Designing a minibinder against a peptidase C39 family protein

The target is a peptidase C39 family protein from Chloroflexota.

Target sequence: MPTWLPVPHLKQLADGYCLPACVQMVLAFWGIKQGQTEIARQLQTIPGAGTPGSRLRLLASSTLNVTYQEAELVDLQAALAAGVPPIVLVHTAELPYWQMSFAHAVVLVGLDAETAVLHDPAWDTAAVRVPLSDFLLAWDEMVNLCALIQKK

Starting binder sequence: MKFRYTLESTDGDRISIEGENFTVSLEILSPTTAILTFRDKDTGETYRFRVDLPEDKKIRGKASDAQLLVILRRIAKGKAKLTKIKD

Structure prediction before any mutation:
């Protein structure tokens, strides 16, 4: 049975803001209210150009634990089971609901043997369901990069 | 494992595979090469294929069900070269 975390869906403010929006969703899940513009400033986001995922480490503080590294499917399963929604990098060309090809960030909110459930900050609709094989390929194109953000 | 694929080799050979009718195994030879073996559950016949990936699409990690799904999906999308291995 899928583990499904009640992450609030929030849309990115502009092109290049997928990562700040994913952070905003995860912080909101932890009960931390922070504006997307302020998060983008902390990440040194360039509007229209995006943010390298490695800059997520800039969010680490006395109150936040942040990891950003390559992972495996079992690590995503473990994170969801522990109540931690991963931020994952995906190549949109491999996702069935996208028509464009670029590096992107989404929040993984659910996962089972056949399906991944994503909060995509580029879309207004929460909880986009994709086949697990499509998700895994899209993630593999981005070297299985995954960030976990938790309150200390 | 659930999958249904029609695979086509560079020689033009085609095989239609349903996960229910075949056992599938993956042997990783290098970051860009692997062997897929399909065994027909009814006849016992095996079909072996060499998979070649582009240098920028290297196989990550160990052989696993997740890696098998990724490789099969790449093949289905025409993004891996498949060569039938003769016994």
């Amino acid at each position: 049975m899928p583990t499904w975390l009640p992450v609030p869906h929030l849309k990115q403010l502009a092109d290049g803001y997928c990562l700040p929006a994913c952070v905003q969703m995860v912080l909101a899940f932890w009960g931390i209210k922070q504006g997307q513009t302020e998060i983008a400033r902390q990440l040194q986001t360039i509007p229209g150009a995006g943010t390298p995922g490695s800059r997520l480490r800039l969010l680490a503080s006395s109150t936040l634990n942040v990891t950003y590294q390559e992972a495996e499917l079992v690590d995503l399963q473990a994170a969801l089971a522990a109540g931690v929604p991963p931020i994952v990098l995906v190549h949109t060309a491999e996702l069935p609901y996208w028509q464009m090809s670029f590096a992107h960030a989404v929040v993984l909110v659910g996962l089972d043997a056949e399906t991944a459930v994503l909060h995509d900050p580029a879309w207004d609709t929460a909880a986009v369901r994709v086949p697990l094989s499509d998700f895994l390929l899209a993630w593999d194109e981005m070297v299985n990069l995954c960030a976990l953000i938790q309150k200390k | 494992m659930k999958f249904r694929y029609t695979l086509e080799s560079t020689d033009g050979d085609r095989i239609s595979i349903e996960g229910e009718n075949f056992t599938v195994s993956l042997e990783i030879l290098s970051p860009t090469t692997a062997i897929l073996t399909f065994r027909d559950k009814d006849t016992g016949e095996t079909y072996r294929f060499r998979v070649d990936l582009p240098e920028d699409k290297k196989i990550r990690g160990k052989a696993s069900d997740a890696q098998l799904l990724v490789i099969l999906r790449r093949i289905a999308k025409g993004k891996a070269k498949l060569t039938k291995i003769k016994d």

All structures and outcomes described here are predictions from a structural model, and none has been verified by measurement.

The first mutant has serine in place of Gly19, in a binder loop, and, on the binder's helix, methionine in place of Leu69 and asparagine in place of Arg73. The starting design cannot be placed reliably on the target, so the old residues have no assignable partners. Carrying these mutations, the binder is predicted to bind better than the start and becomes the incumbent, the best design so far, on which later mutants are built until it is displaced. Met69 lies against the target's Leu132, Ser133 and Leu136. Asn73 hydrogen-bonds to the target's Asp134 and the backbone of Ser133, and rests on Leu137. Ser19 finds no lasting partner. The helix mutations probably supply a fit to this helical stretch of the target, although their shares cannot be separated.

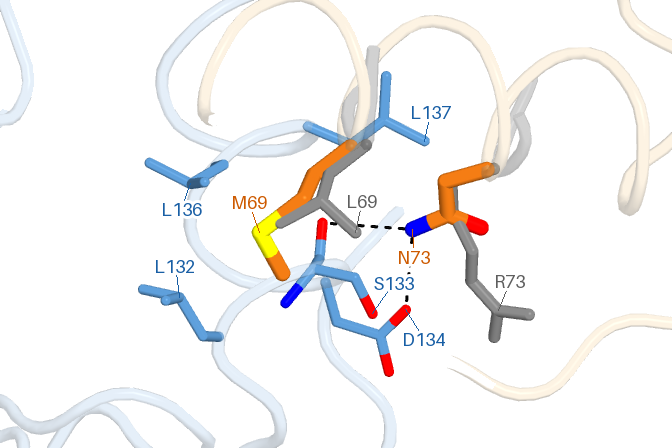
Asparagine in place of Arg73 and methionine in place of Leu69, with old side chains gray, new ones orange, and the target's Leu132, Ser133, Asp134, Leu136 and Leu137 blue. Here and below, any dashes link polar atoms that lie close in one sampled model; the description keeps to bonds found in a majority of the models.

The next mutation puts phenylalanine in place of Tyr5, a residue of the binder's first strand that grazes the target's Ser133. With this change, the model suggests that the binder plausibly binds better, and the mutation is kept. Phe5 grazes Ser133 just as tyrosine did, so the contacts do not explain the gain. The site may simply prefer a ring without a polar hydroxyl.

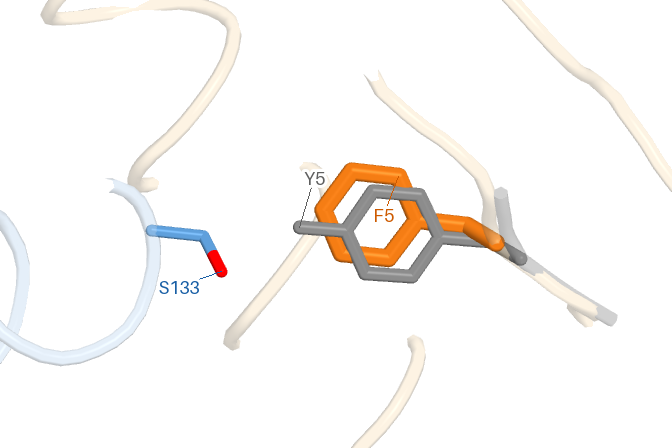
Phenylalanine in place of Tyr5, beside the target's Ser133.

Consider asparagine in place of Asp40, on the fourth strand, together with leucine in place of Ile71 and valine in place of Ile75, on the helix. None of the old residues holds a steady contact with the target. The combination tends to improve predicted binding and becomes the incumbent. The new residues make no steady contact either, so any benefit is presumably indirect, perhaps through the binder's own packing or the removal of a negative charge from a protein that faces an acidic site.

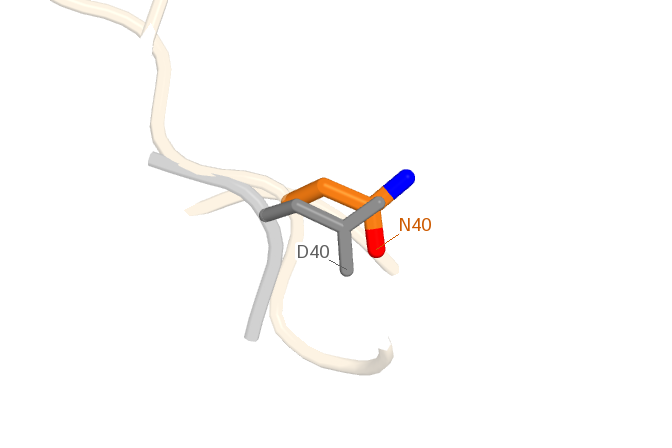
Asparagine in place of Asp40, with no target residue near enough to draw.

Another mutant has glutamate in place of Phe5, isoleucine in place of Val70 and valine in place of Asn73. In the incumbent, Phe5 now rests on the target's Ser133, the helix residue Val70 sits against the target's Leu136, Leu137 and Asp140, and Asn73 bonds to Ser133 and Asp134. After these mutations, the computed affinity is far lower, and the incumbent stands. Glu5 loses touch with the target, Ile70 keeps valine's partners, and Val73 retains only packing against Ser133. Valine's side chain cannot form hydrogen bonds, which is one likely cost, but any of the mutations could contribute.

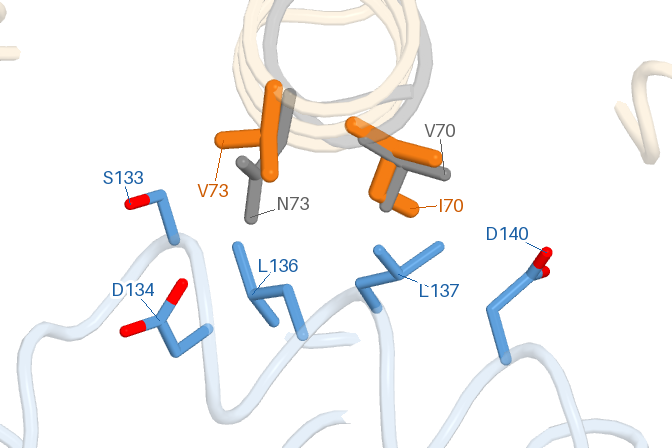
Isoleucine in place of Val70 and valine in place of Asn73, with the target's Ser133, Asp134, Leu136, Leu137 and Asp140.

Leucine in place of Met1 is next combined with tryptophan in place of Asn73 and lysine in place of Arg74. Met1 brushes the target's Leu73 and Ala113, and Asn73 makes the hydrogen bonds already described. Arg74, on the helix, lies across the target's Leu137 and forms salt bridges with Asp140 and Glu141. When these mutations enter the incumbent, predicted binding declines sharply, and they are dropped. The model finds no dependable arrangement of the complex. A bulky indole may not fit where asparagine did, though this mutant does not isolate the cause.

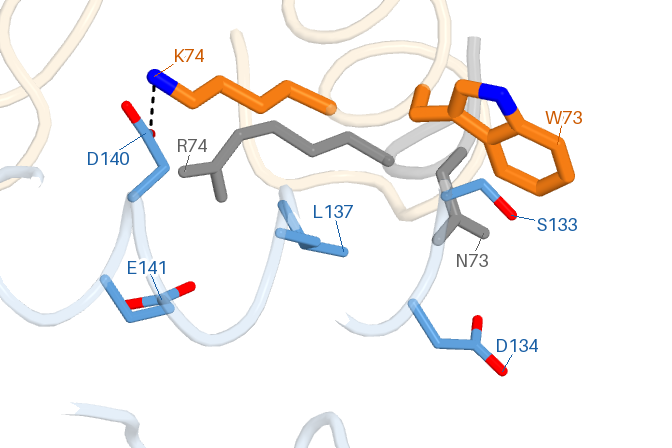
Tryptophan in place of Asn73 and lysine in place of Arg74, with the target's Ser133, Asp134, Leu137, Asp140 and Glu141.

Glutamate in place of Phe5 is then tried alone, removing the ring that rests on the target's Ser133. Carrying it, the binder is predicted to bind far worse than the incumbent, which is retained. The mutant has no reliable placement, and this mutation alone evidently suffices for a large loss. Taken with the advantage of phenylalanine over tyrosine, the result suggests that position 5 needs a nonpolar group. A carboxylate is costly to strip of water and may also be repelled by the acidic target surface.

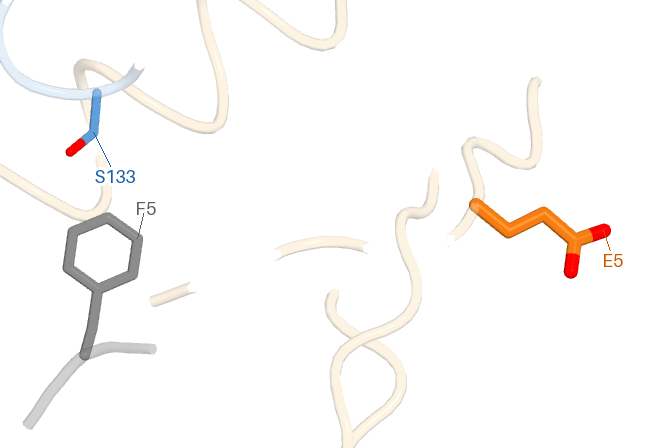
Glutamate in place of Phe5, overlaid on the incumbent's pose beside the target's Ser133.

Tyrosine in place of Gln67 alters a helix residue that only skims the target's Asp140. With tyrosine there, the modelled binder plausibly binds about the same, and the incumbent keeps its glutamine. Tyr67 also skims Asp140, while the binder's Arg60 trades a hydrogen bond to that residue's backbone for one to the target's Asn144. Position 67 seems too peripheral for the larger ring to add much.

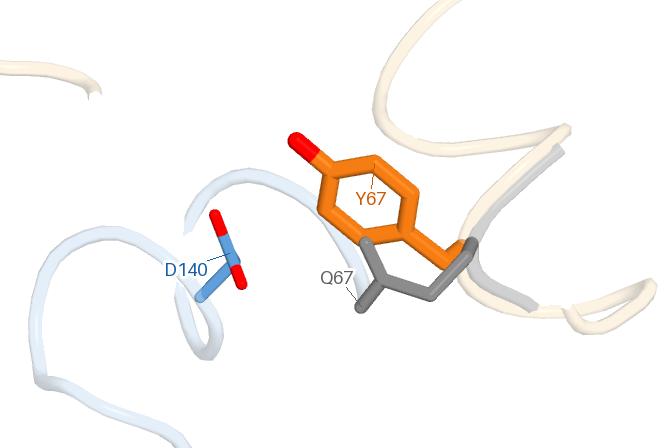
Tyrosine in place of Gln67, near the target's Asp140.

Consider arginine in place of Thr32, a binder loop residue with no lasting target contact. It tends to improve computed binding and is carried forward. Arg32 has no lasting contact either, leaving the gain without a direct explanation. Added positive charge could favor an acidic partner from a distance.

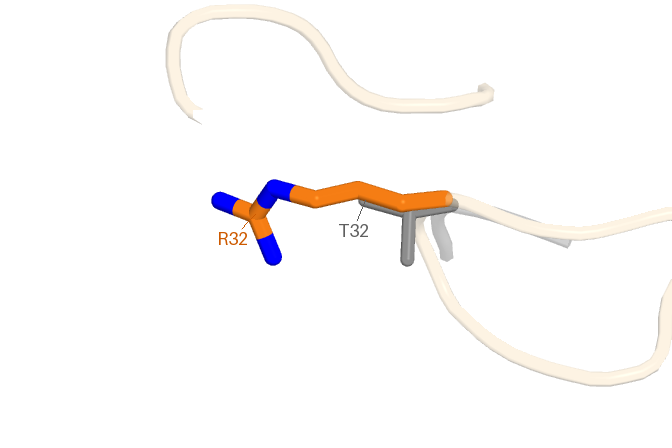
Arginine in place of Thr32, with no target residue close enough to show.

Isoleucine in place of Val70 now appears by itself, where valine nestles against the target's Leu136, Leu137 and Asp140. After this mutation, the predicted affinity is lower, so valine stays. Ile70 touches the same residues, but the binder's Met1 loses the packing it has by now acquired against the target's Leu132. The space is probably already filled by valine, so that even an extra methylene group disturbs the fit elsewhere.

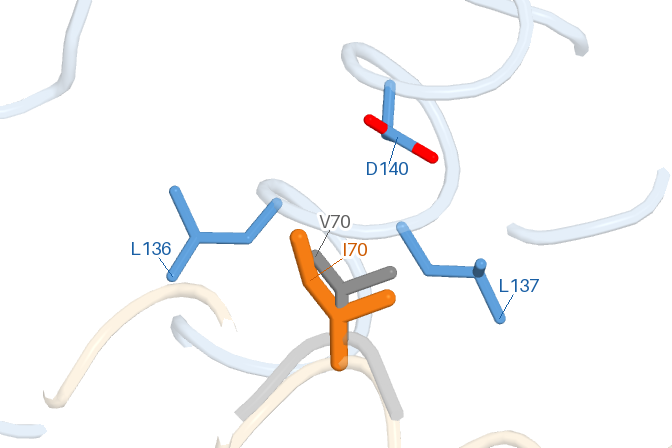
Isoleucine in place of Val70, against the target's Leu136, Leu137 and Asp140.

The following mutant has isoleucine in place of Lys2, tyrosine in place of Phe49 and isoleucine in place of Leu68. Lys2, in the amino-terminal loop, makes a backbone-to-backbone hydrogen bond with the target's Ala113, and both packs and forms a salt bridge with Glu114. Phe49, on the fifth strand, and Leu68, on the helix, have no steady target partners. When the set is introduced, modelled binding improves, giving a new incumbent. Ile2 gives up the salt bridge but keeps the backbone bond and lies against both Ala113 and Glu114. Tyr49 and Ile68 stay out of steady contact, while the binder's Arg60 gains a salt bridge with the target's Glu70. The added packing or the new ion pair may outweigh the loss, but no single mutation can be credited.

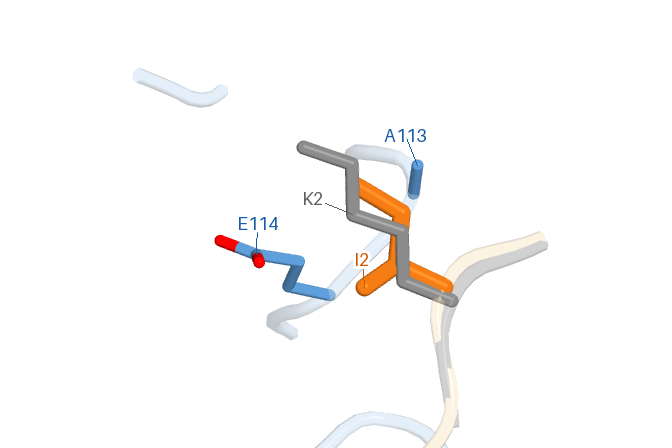
Isoleucine in place of Lys2, with the target's Ala113 and Glu114.

Methionine in place of Arg74 changes the residue that covers the target's Leu137 and pairs with Asp140 and Glu141. Carrying this mutation, the binder is expected to bind far worse than the incumbent, and arginine is retained. Met74 still covers Leu137, but the salt bridges are gone. Because the packing survives, the comparison points to charge pairing as a major part of what arginine provides.

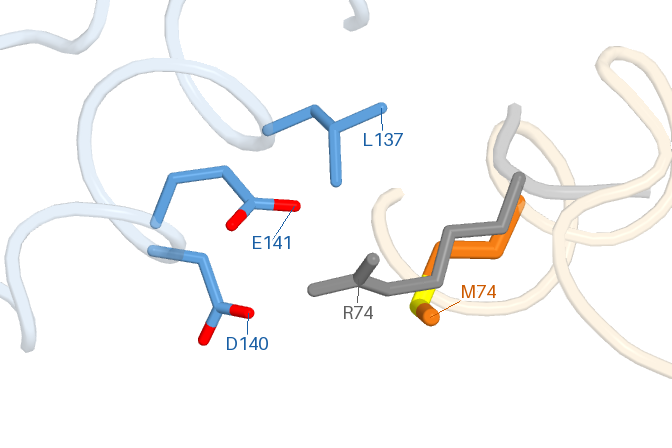
Methionine in place of Arg74, with the target's Leu137, Asp140 and Glu141.

Next come lysine in place of Arg60, tryptophan in place of Ala66 and methionine in place of Asn73. From its loop, Arg60 forms salt bridges with the target's Glu70 and Asp140, lies along Asp140, Val143 and Asn144, and bonds to the backbone of Val143. On the helix, Ala66 touches the target's Leu73, and the binder's Asn73 bonds to the target's Ser133 and Asp134. With these mutations, the binder plausibly binds far worse in the model, and none is kept. The binder shifts on the target: Lys60 pairs with Glu141, Trp66 meets Leu136 and Asn144 and hydrogen-bonds to Asp140, and Met73 lies on Ser133, Leu136 and Leu137. The binder's Lys57 and Arg74 gain salt bridges to the target's Glu94, and its Lys77 a hydrogen bond to Ser133, but its Met1 and Ile2 let go of Leu132 and Ala113. The new contacts apparently fail to repay those lost in the shift.

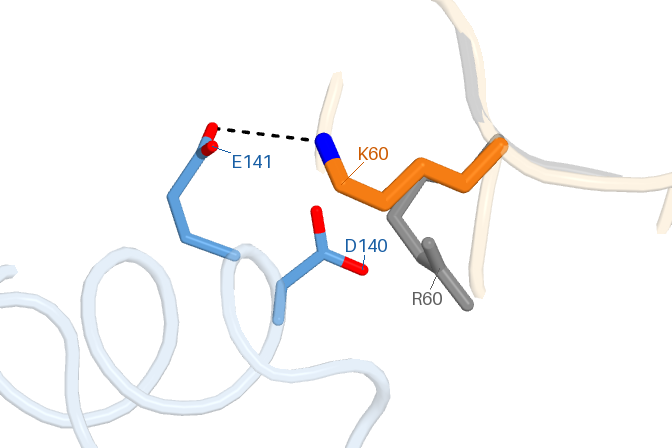
Lysine in place of Arg60, with the incumbent overlaid on the mutant's pose near the target's Asp140 and Glu141.

Consider valine in place of Ala66, methionine in place of Asn73 and histidine in place of Arg74. On the target, the old residues engage Leu73, the patch around Ser133 and Asp134, and the acidic Asp140 and Glu141, respectively. The combination tends to worsen predicted binding greatly and is discarded. No trustworthy complex emerges. Methionine lacks asparagine's amide, and histidine is short and mostly uncharged, so the helix has probably lost important polar attachments.

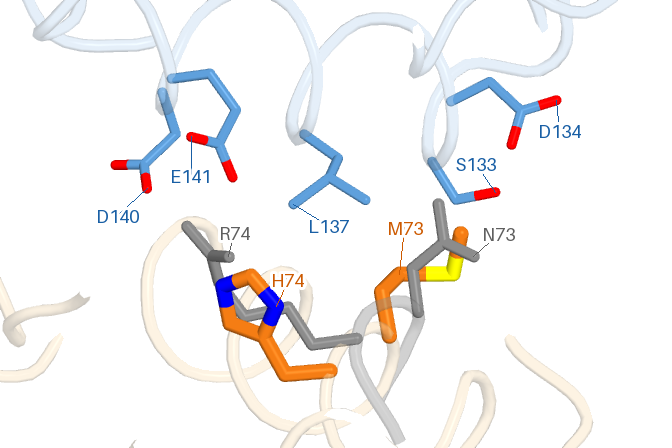
Methionine in place of Asn73 and histidine in place of Arg74, with the target's Ser133, Asp134, Leu137, Asp140 and Glu141.

A further mutant has leucine in place of Lys57, leucine in place of Met69 and tyrosine in place of Asn73. Lys57 reaches from a loop to pack and form a salt bridge with the target's Glu141, Met69 covers the target's Leu132, Ser133 and Leu136, and Asn73 bonds to Ser133 and Asp134. After these mutations, the expected affinity is much lower, and the incumbent remains. The binder cannot be positioned with confidence. Charge, shape and hydrogen bonding all change together, so the loss cannot be assigned to one of them.

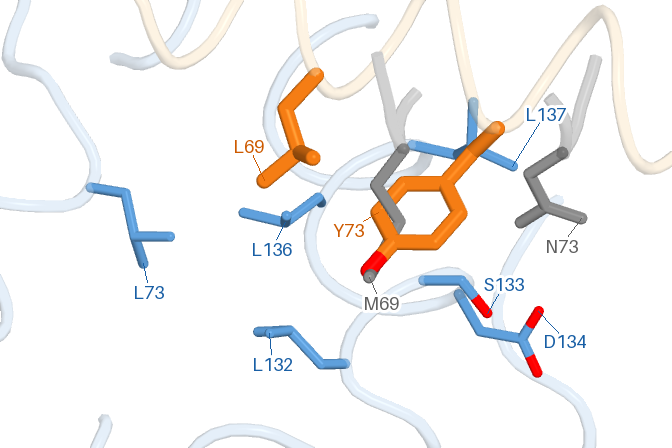
Tyrosine in place of Asn73 and leucine in place of Met69, with the target's Leu73, Leu132, Ser133, Asp134, Leu136 and Leu137.

Glutamine in place of Val70 returns to the site bounded by the target's Leu136, Leu137 and Asp140. When it is introduced into the incumbent, computed binding declines steeply, and valine is kept. The model settles on no convincing complex. A longer, polar side chain probably suits the leucines poorly. Together with the milder loss from isoleucine, this suggests a site that selects for both small size and nonpolar character.

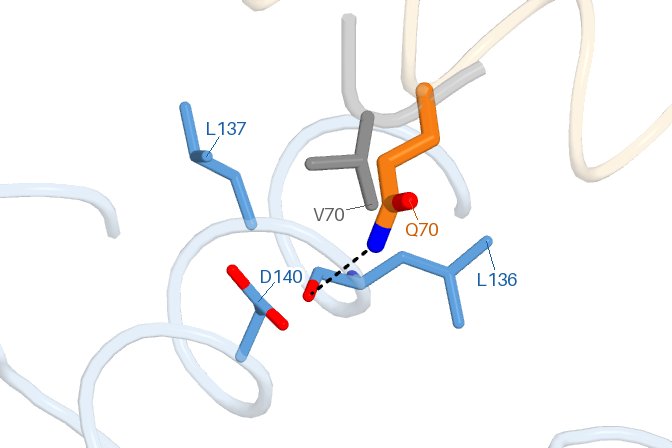
Glutamine in place of Val70, with the target's Leu136, Leu137 and Asp140.

Phenylalanine in place of Lys57 replaces the side chain that lies along the target's Glu141 and pairs with its charge. Carrying it, the binder is predicted to bind worse than the incumbent, so lysine stays. Phe57 still leans on Glu141 but cannot form the salt bridge. That ion pair appears useful, though less critical than those of Arg74.

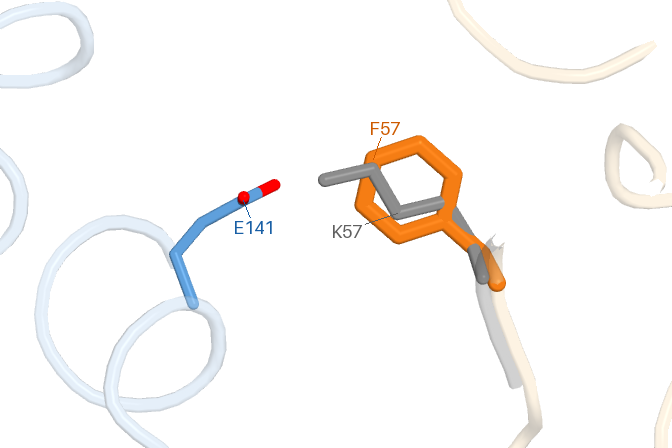
Phenylalanine in place of Lys57, beside the target's Glu141.

Tyrosine in place of Arg74 again alters the binder's contact with the target's Leu137, Asp140 and Glu141. With this mutation, the modelled binder plausibly binds far worse, and the incumbent is unchanged. Like methionine, tyrosine preserves the packing on Leu137 and loses the salt bridges. The binder's Lys57 picks up a bridge to Asp140, but this seems a poor substitute for the arginine.

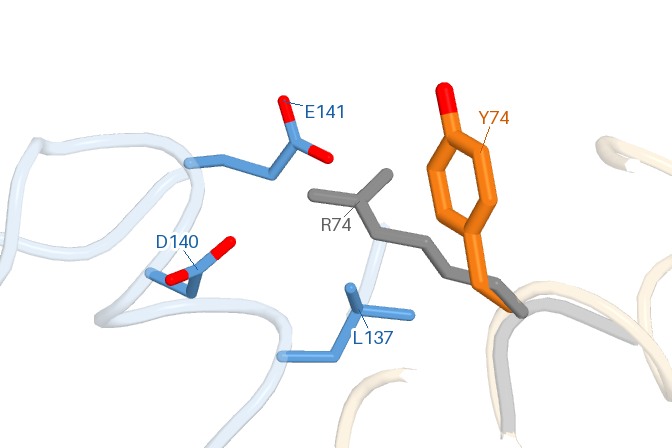
Tyrosine in place of Arg74, with the target's Leu137, Asp140 and Glu141.

Consider isoleucine in place of Met1, leucine in place of Gln67 and aspartate in place of Arg74. Met1 rests on the target's Leu132, Gln67 skims its Asp140, and Arg74 pairs with Asp140 and Glu141. The set tends to worsen predicted binding severely and is not adopted. No reliable bound arrangement is found. Aspartate would face acidic residues with a charge of the same sign, a likely source of harm, although the other mutations may add to it.

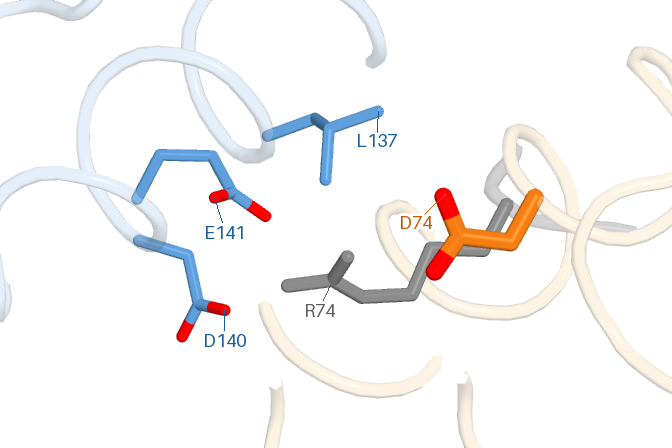
Aspartate in place of Arg74, overlaid on the incumbent's pose with the target's Leu137, Asp140 and Glu141.

The best design overall is the incumbent formed when Ile2, Tyr49 and Ile68 join the earlier Ser19, Met69, Asn73, Phe5, Asn40, Leu71, Val75 and Arg32. It is predicted to bind far better than the start, and its interface is modelled with confidence.

Final binder sequence: MIFRFTLESTDGDRISIESENFTVSLEILSPRTAILTFRNKDTGETYRYRVDLPEDKKIRGKASDAQIMVLLNRVAKGKAKLTKIKD

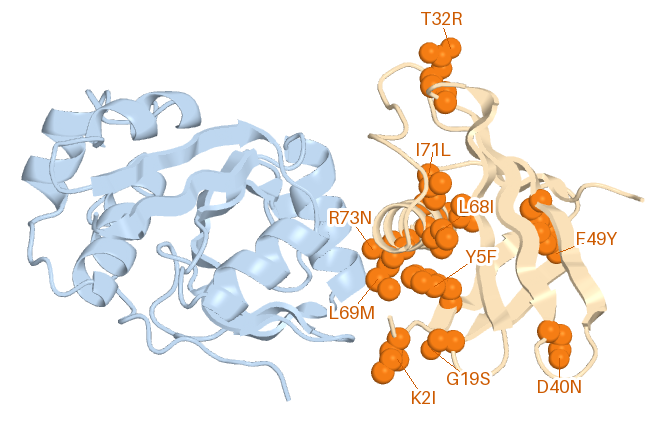
The whole final complex, with the target pale blue, the binder pale orange and the side chains that differ from the start as orange spheres.

The predictions favor a binder helix that lays nonpolar side chains on the target's Leu132, Leu136 and Leu137, with methionine at position 69 and a compact valine at 70, while Ala66 meets the target's Leu73. They favor phenylalanine at binder position 5, and asparagine at 73 to hydrogen-bond with the target's Ser133 and Asp134. Every mutant replacing that asparagine is computed to bind far worse, although it is never changed alone. At the edge, the binder's Met1 rests on Leu132, and its Ile2 makes a backbone bond to Ala113.

Around this center, the predictions favor positive side chains facing the target's acids. The clearest case is the binder's Arg74 with Asp140 and Glu141, followed by Lys57 with Glu141. The binder's Arg60 pairs with Glu70 and Asp140, its Lys77 with Glu94 and Asp134, and its Lys79 with Glu94, though their separate worth is untested. The changes to avoid, by these predictions, are an uncharged residue at 74 or 57, an acid at 5 and probably at 74, and a larger or polar side chain at 70.